The surface that the binder covers is formed by two target helices and the loop between them. It is rich in leucine and other nonpolar side chains, with charged and polar residues among them. The target is a ribbon-helix-helix CopG family protein, and the binder is a helical minibinder of 91 residues.

Target sequence: MPAKNRVPVTVWLRPEEKSEVVALARQARLSISDLVRRLATGRALPDVHRHEAVIALVKVNADQARLGNLLRMALSDADFKPPDGVTLERLFDTIRETQSILKTKIEEL

Starting binder sequence: EEEEEEEEEEEEEEEEEKEERQRDFWAYIAFAAYMQRVRLNLLVGERSKKEVRKEIRRAKAIVAKFKNKDFKKEGKHYIAALKELLKEMEE

Backbone model:
Amino acid sequence: MPAKNRVPVTVWLRPEEKSEVVALARQARLSISDLVRRLATGRALPDVHRHEAVIALVKVNADQARLGNLLRMALSDADFKPPDGVTLERLFDTIRETQSILKTKIEEL
Amino acid sequence: EEEEEEEEEEEEEEEEEKEERQRDFWAYIAFAAYMQRVRLNLLVGERSKKEVRKEIRRAKAIVAKFKNKDFKKEGKHYIAALKELLKEMEE
Repeated sequence: MPAKNRVPVTVWLRPEEKSEVVALARQARLSISDLVRRLATGRALPDVHRHEAVIALVKVNADQARLGNLLRMALSDADFKPPDGVTLERLFDTIRETQSILKTKIEEL
Repeated sequence: EEEEEEEEEEEEEEEEEKEERQRDFWAYIAFAAYMQRVRLNLLVGERSKKEVRKEIRRAKAIVAKFKNKDFKKEGKHYIAALKELLKEMEE
């Protein structure tokens, strides 16, 4: 396979624009050249994976809310009791633990 | 006489169907609580492709047993979330 060649491109930036590009490259852990190449060619920056992780956490939070609504509906019906082998205490502990972990991770963002 | 026996059979069938629906519902609740915990743990902790594939296989087996169509649909939602995570890990 032939090696890819790169040619230089020169751009002139205002001082504040240069500072922003330098800060963004530092945040993305890329060289300035790599950052500019990715932006100009529409490639995703490394921080895109963190964005996807945040979306996944938000979806888990929505699923938690839906589960809680189902439980409230079921528990409001006196004739709707869990069968043997299912304990409400264990279910609530699992849900509560998940909410605690989720809250902590969202706050760390 | 014959009508009483027929009514008794209908009542038994209705009770069995009600009990099956309740078992199906609580099986789904337990599954959903477990899957949300598993998904969160895999998102925030160290994860391996082997573990994610194992959880997908386990989830598929459980979802196949649900009778309620909505529970099957919701169960497939959890499976899809795990498949998406596996895809991200494969780059």

All structures and outcomes here are computed, and none is confirmed by experiment. Each trial mutates the template, meaning the best binder so far, and is compared with it.

## Trial 1: Ala30 and Asn41

With phenylalanine in place of Ala30 and lysine in place of Asn41, both in the binder's first helix, the modelled complex appears more stable. Ala30 only grazes target Leu91, whereas the phenylalanine ring packs against target Val86 and Leu91. Asn41 has no steady partner, while lysine forms a salt bridge with target Glu97 and lies against Ile101.

Either gain could explain the result, which comes despite binder Trp26 losing target Leu91 and binder Arg39 losing its salt bridge to target Asp63. Both mutations enter the template.

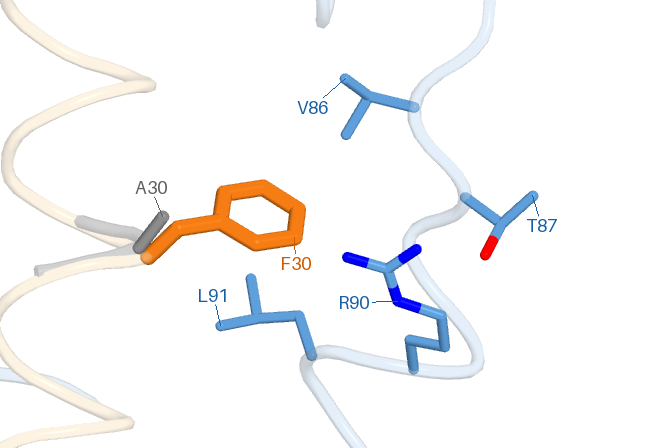
Phenylalanine in place of Ala30 beside target Val86, Thr87, Arg90 and Leu91, with the old side chain gray, the new one orange and target residues blue. Dashes in these pictures mark polar contacts in a single prediction; the description keeps to bonds found in a majority of the models.

## Trial 2: Lys18

Arginine in place of Lys18, in the first helix, is expected to leave binding about unchanged. Lysine forms a salt bridge with Asp79 in the target's loop, which arginine hardly touches despite having the same charge. That bridge probably contributes little. The template keeps lysine.

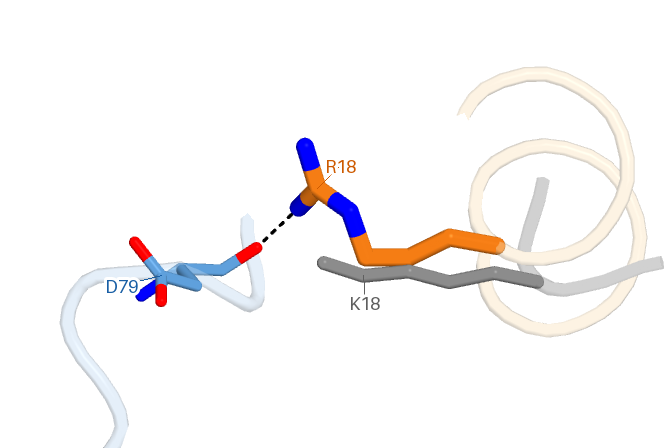
Arginine in place of Lys18, with target Asp79.

## Trial 3: Gln36

In silico, isoleucine in place of Gln36 should raise affinity greatly. From the first helix, glutamine packs against target Asp63 and Gln64 and hydrogen bonds to both. Isoleucine gives up those bonds and rests on target Asp63 and Leu67. Nearby, binder Arg39 regains its salt bridge to target Asp63, and binder Leu40 reaches target Val60.

A compact nonpolar side chain seems to suit this site, perhaps because buried hydrogen bonds often fail to repay the cost of shedding water. Ile36 joins the template.

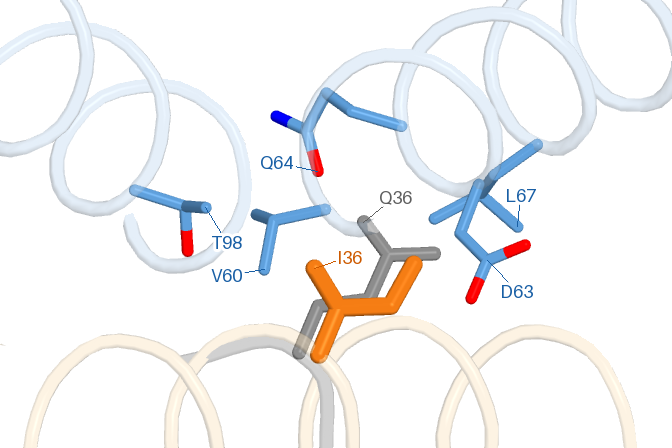
Isoleucine in place of Gln36, among target Val60, Asp63, Gln64, Leu67 and Thr98.

## Trial 4: Lys18 and Arg23

Carrying proline in place of Lys18 and glutamate in place of Arg23, the predicted complex appears about as stable as the template's. These first-helix positions lose a faint contact with target Asp79 and packing against target Pro83, respectively, while binder Leu43 gains target Ala53. Neither lost contact seems essential, and neither mutation is kept.

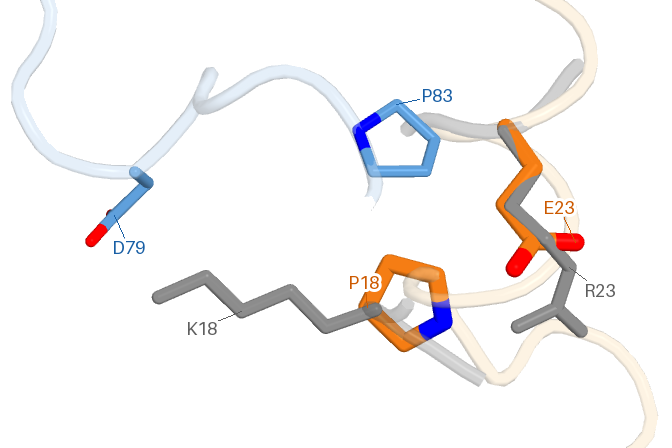
Proline in place of Lys18 and glutamate in place of Arg23, with target Asp79 and Pro83.

## Trial 5: Trp26

Methionine in place of Trp26 is expected to weaken the complex. This first-helix tryptophan spreads across target Leu71, Ala74, Leu88 and the loop from Phe80 to Pro83, and hydrogen bonds to the backbone of target Lys81. Methionine retains only Phe80 and Pro83. It is nonpolar too, but probably too slender to fill the space of the broad indole ring, and its side chain cannot donate a hydrogen bond. Tryptophan stays.

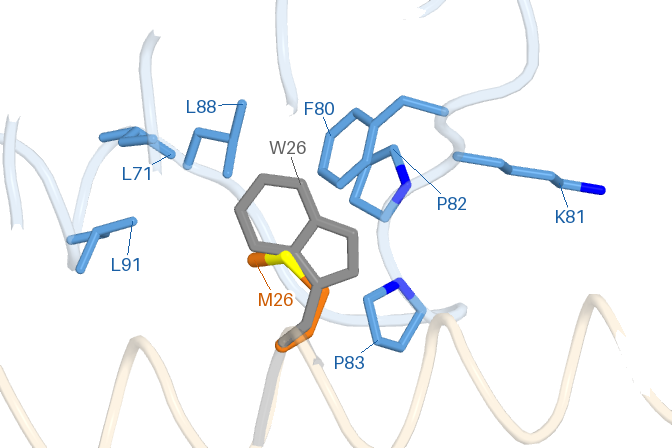
Methionine in place of Trp26, with target Leu71, Phe80 to Pro83, Leu88 and Leu91.

## Trial 6: Ile36 and Glu46

By computation, tryptophan in place of Ile36 together with isoleucine in place of Glu46 should lower affinity sharply. In the template, Ile36 sits against target Asp63 and Leu67, and Glu46, in a binder loop, brushes target Ile101. The variant cannot be placed reliably on the target, so its contacts are unknown. Crowding by tryptophan is plausible, but the two mutations cannot be separated. Both are dropped.

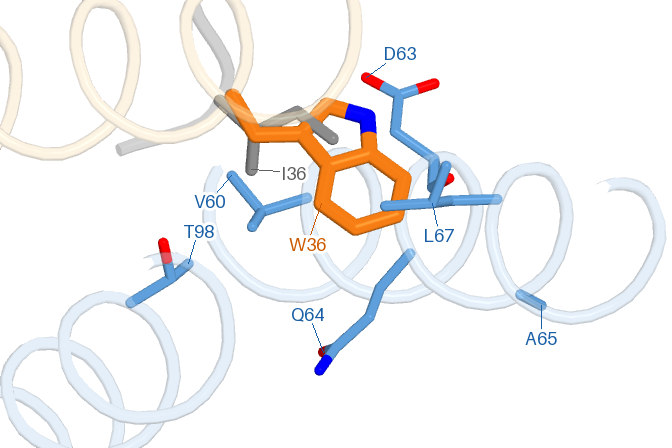
Tryptophan in place of Ile36, with target Val60, Asp63, Gln64, Leu67 and Thr98.

## Trial 7: Ile29

With leucine in place of Ile29, in the first helix, the modelled complex appears about as stable as before. Isoleucine touches target Leu67, Leu70 and Leu91; leucine touches Leu70 and Leu71, and binder Ala33 picks up target Thr94. This looks like an even exchange of nonpolar contacts, and the template stands.

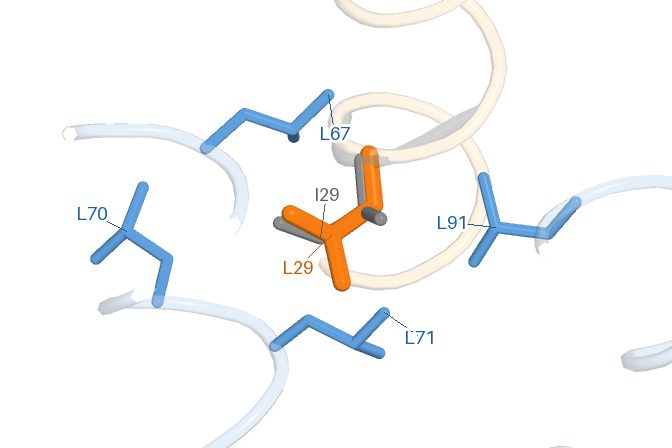
Leucine in place of Ile29, among target Leu67, Leu70, Leu71 and Leu91.

## Trial 8: Ile29

Methionine in place of Ile29 is expected to strengthen the complex. It gives up target Leu91 but spans Leu67, Leu70 and Leu71, which neither isoleucine nor leucine does. Its longer, unbranched chain may follow this leucine patch more closely.

Shifts elsewhere may also matter. Binder Gln22 gains target Pro83, and binder Arg23 hydrogen bonds to the backbone of target Asp84. Binder Trp26 trades target Lys81 and Pro83 for Leu91. Met29 is carried forward.

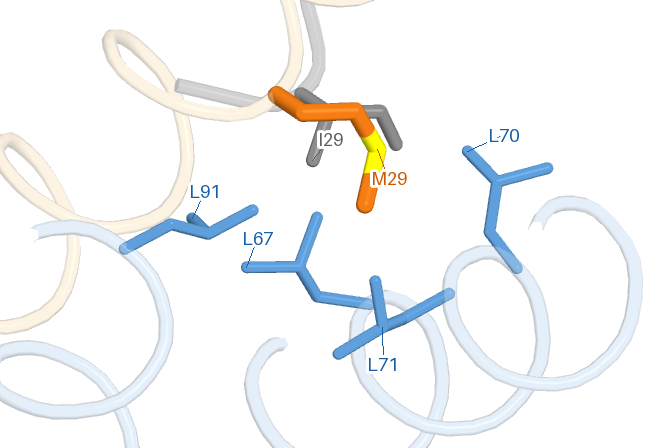
Methionine in place of Ile29, among target Leu67, Leu70, Leu71 and Leu91.

## Trial 9: Leu43 and Glu46

In silico, isoleucine in place of Leu43 and lysine in place of Glu46 should scarcely alter affinity. Late in the first helix, either isomer covers target Ala56 and Leu57. In the binder's loop, the charge reversal removes only a glancing contact with target Ile101. The template is retained.

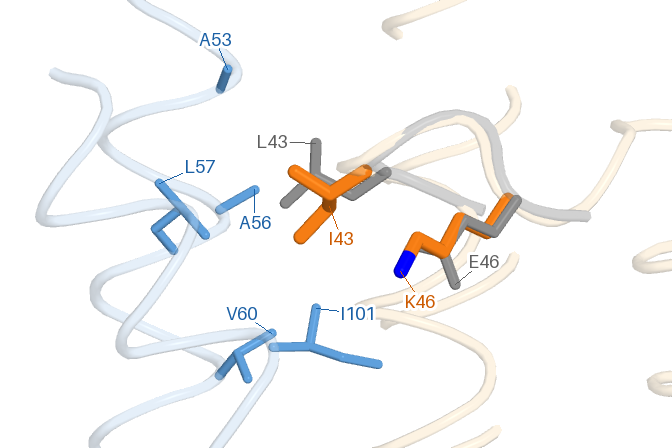
Isoleucine in place of Leu43 and lysine in place of Glu46, with target Ala53, Ala56, Leu57, Val60 and Ile101.

## Trial 10: Glu8

Carrying proline in place of Glu8, the predicted complex appears about as stable as the template's. Neither residue has a lasting contact with the target. Proline tends to disrupt helices, but this early part of the first helix is presumably too far from the interface to matter. Glutamate stays.

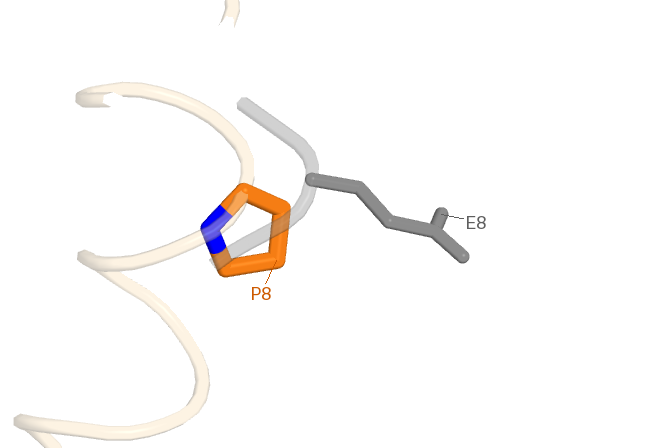
Proline in place of Glu8, with no target residue near enough to draw.

## Trial 11: Leu43 and Glu74

Tryptophan in place of Leu43 and leucine in place of Glu74 are expected to weaken the complex greatly. Tryptophan keeps target Ala56 but exchanges Leu57 for Ala53. In the binder's third helix, uncharged leucine cannot maintain the salt bridge to target Arg66. Contacts along the target's loop also rearrange, with binder Arg23 losing target Pro83 and Asp84. Added bulk, the lost charge pair or both may be responsible. Neither mutation is kept.

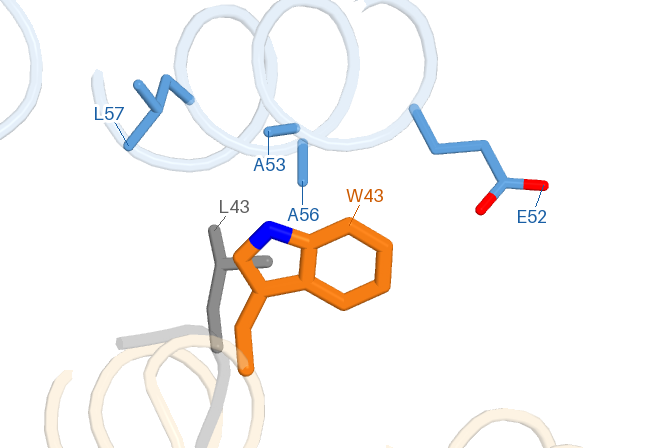
Tryptophan in place of Leu43, with target Glu52, Ala53, Ala56 and Leu57.

## Trial 12: Glu19

By computation, tyrosine in place of Glu19 should leave affinity much the same. Both side chains reach from the first helix to target Pro83, so the ring finds no new partner. Binder Glu84 gains a salt bridge to target Lys59, while binder Arg23 loses its hydrogen bond to target Asp84. The template is unchanged.

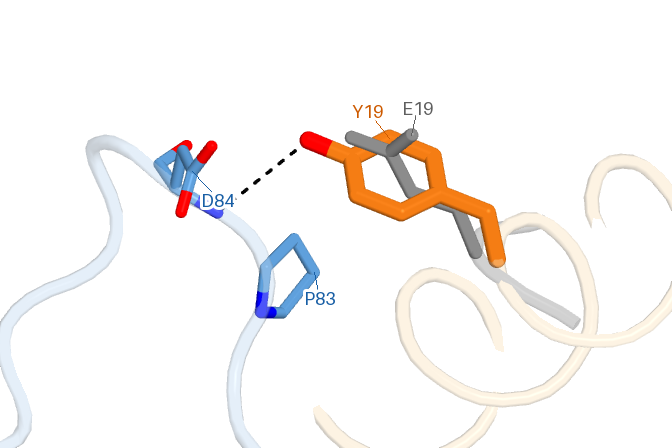
Tyrosine in place of Glu19, with target Pro83 and Asp84.

## Trial 13: Arg39 and Glu74

With serine in place of Arg39 and leucine in place of Glu74, the modelled complex appears far less stable. In the template, first-helix Arg39 lies on target Val60 and pairs with Asp63, while binder Glu74 pairs with target Arg66. Neither replacement can form a salt bridge, and no dependable binding arrangement emerges.

Leucine at 74 also accompanies the large loss in trial 11, which casts suspicion on it, but neither trial tests it alone. Both mutations are discarded.

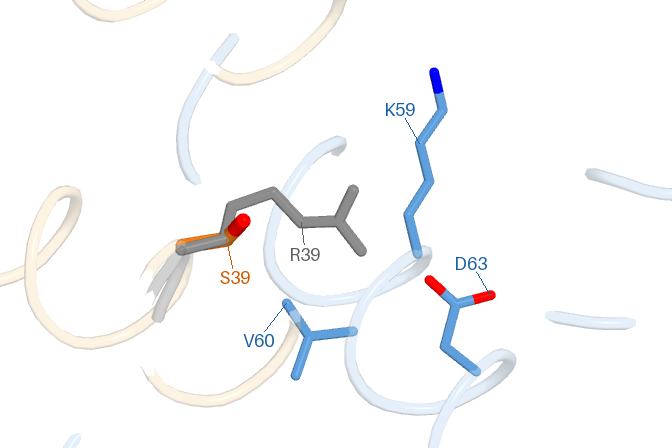
Serine in place of Arg39, with target Lys59, Val60 and Asp63.

## Trial 14: Leu43

Isoleucine in place of Leu43, now on its own, is expected to leave binding about unchanged. Packing against target Ala56 and Leu57 persists, though binder Lys41 slips off target Ile101. The site seems indifferent to where a side chain of this size branches. Leucine stays.

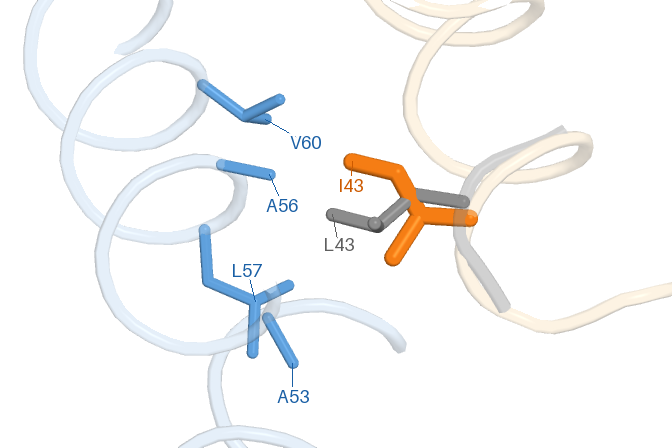
Isoleucine in place of Leu43, with target Ala53, Ala56, Leu57 and Val60.

## Trial 15: Arg37

In silico, histidine in place of Arg37, in the first helix, should not appreciably alter affinity. Both lie against target Thr94 and Glu97. Histidine loses the salt bridge to Glu97 but hydrogen bonds to target Thr98, which may compensate. Binder Ala33 also loses target Thr94. The template keeps arginine.

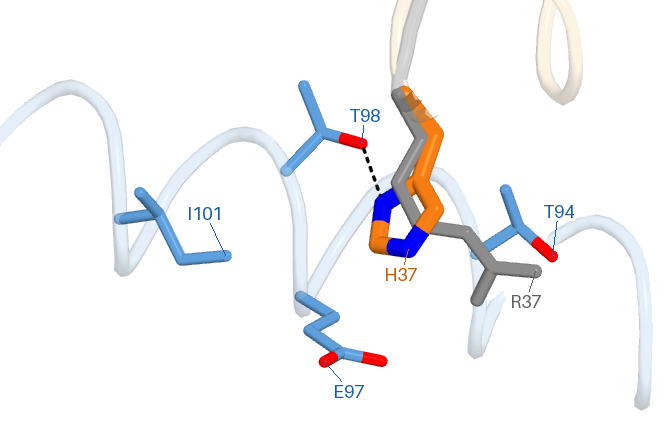
Histidine in place of Arg37, with target Thr94, Glu97, Thr98 and Ile101.

## Trial 16: Ala32 and Leu85

Carrying valine in place of Ala32 and tryptophan in place of Leu85, the predicted complex appears much less stable. Ala32, in the first helix, sits against target Leu67, and Leu85, in the third, just reaches target Ala56. Both mutations add bulk that could disturb the interface or the binder's own fold, but the variant's placement is too uncertain for contacts to explain the loss. The template stands.

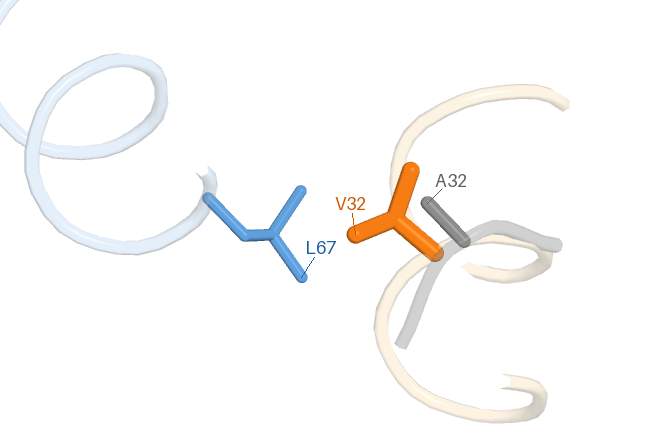
Valine in place of Ala32 beside target Leu67, with the variant laid onto the template's pose.

## Trial 17: Asp24 and Leu43

Glutamate in place of Asp24 and isoleucine in place of Leu43 are expected to make little difference to binding. Neither acid at first-helix position 24 engages the target steadily, and isoleucine again covers target Ala56 and Leu57. Binder Met29 gains target Leu91 as binder Lys41 loses target Ile101. Neither mutation is adopted.

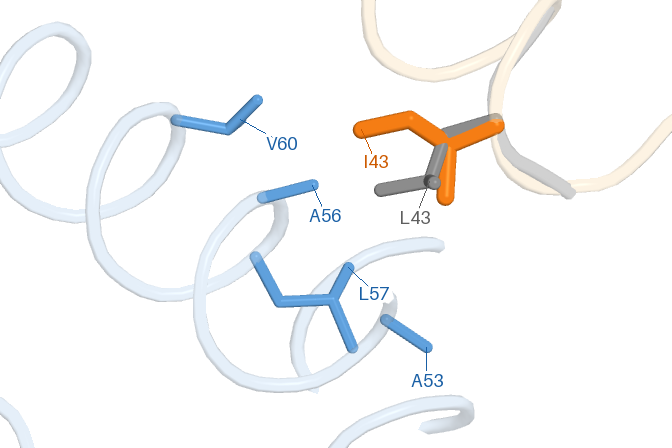
Isoleucine in place of Leu43, beside target Ala53, Ala56, Leu57 and Val60.

## Trial 18: Val44

By computation, glutamine in place of Val44, near the end of the first helix, should hardly change affinity. It keeps target Lys105 but loses Ile101, and binder Lys41 lets go of target Glu97 and Ile101. Meanwhile, binder Ile36 gains target Gln64, and binder His77 hydrogen bonds to target Asp63. These shifts may cancel, or each may matter little. Valine stays.

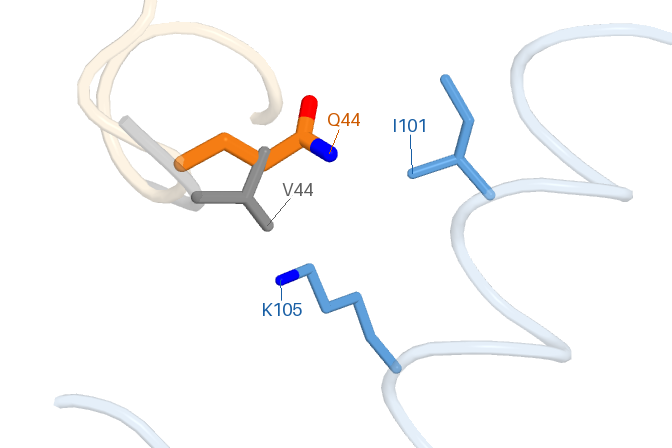
Glutamine in place of Val44, with target Ile101 and Lys105.

## The final design and what the target favors

The best design is the template from trial 8, carrying Met29, Phe30, Ile36 and Lys41. It is predicted to bind far better than the starting design, and its interface is modelled with confidence.

Final binder sequence: EEEEEEEEEEEEEEEEEKEERQRDFWAYMFFAAYMIRVRLKLLVGERSKKEVRKEIRRAKAIVAKFKNKDFKKEGKHYIAALKELLKEMEE

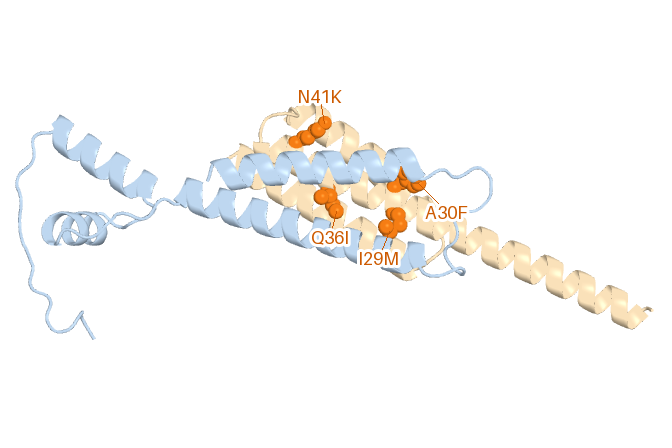
The whole final complex, with the target pale blue, the binder pale orange and side chains that differ from the start as orange spheres.

The predictions favor a largely nonpolar face along the binder's first helix. The clearest evidence supports a broad aromatic ring at 26 beside the target's loop, flexible methionine at 29 across the leucine patch, and compact isoleucine at 36 against target Leu67. Phe30 and Lys41 help as a pair, and position 43 accepts leucine or isoleucine. Binder Phe25 and Leu40 extend this face, though neither is tested.

The predictions also favor keeping binder Arg39 and Glu74 opposite target Asp63 and Arg66, on the evidence of paired mutations only. Salt bridges from binder positions 18 and 37 appear dispensable or replaceable. The choices to avoid are a slimmer side chain at 26, polar glutamine at 36 and, less certainly because each comes with a second mutation, added bulk at 32, 36, 43 or 85.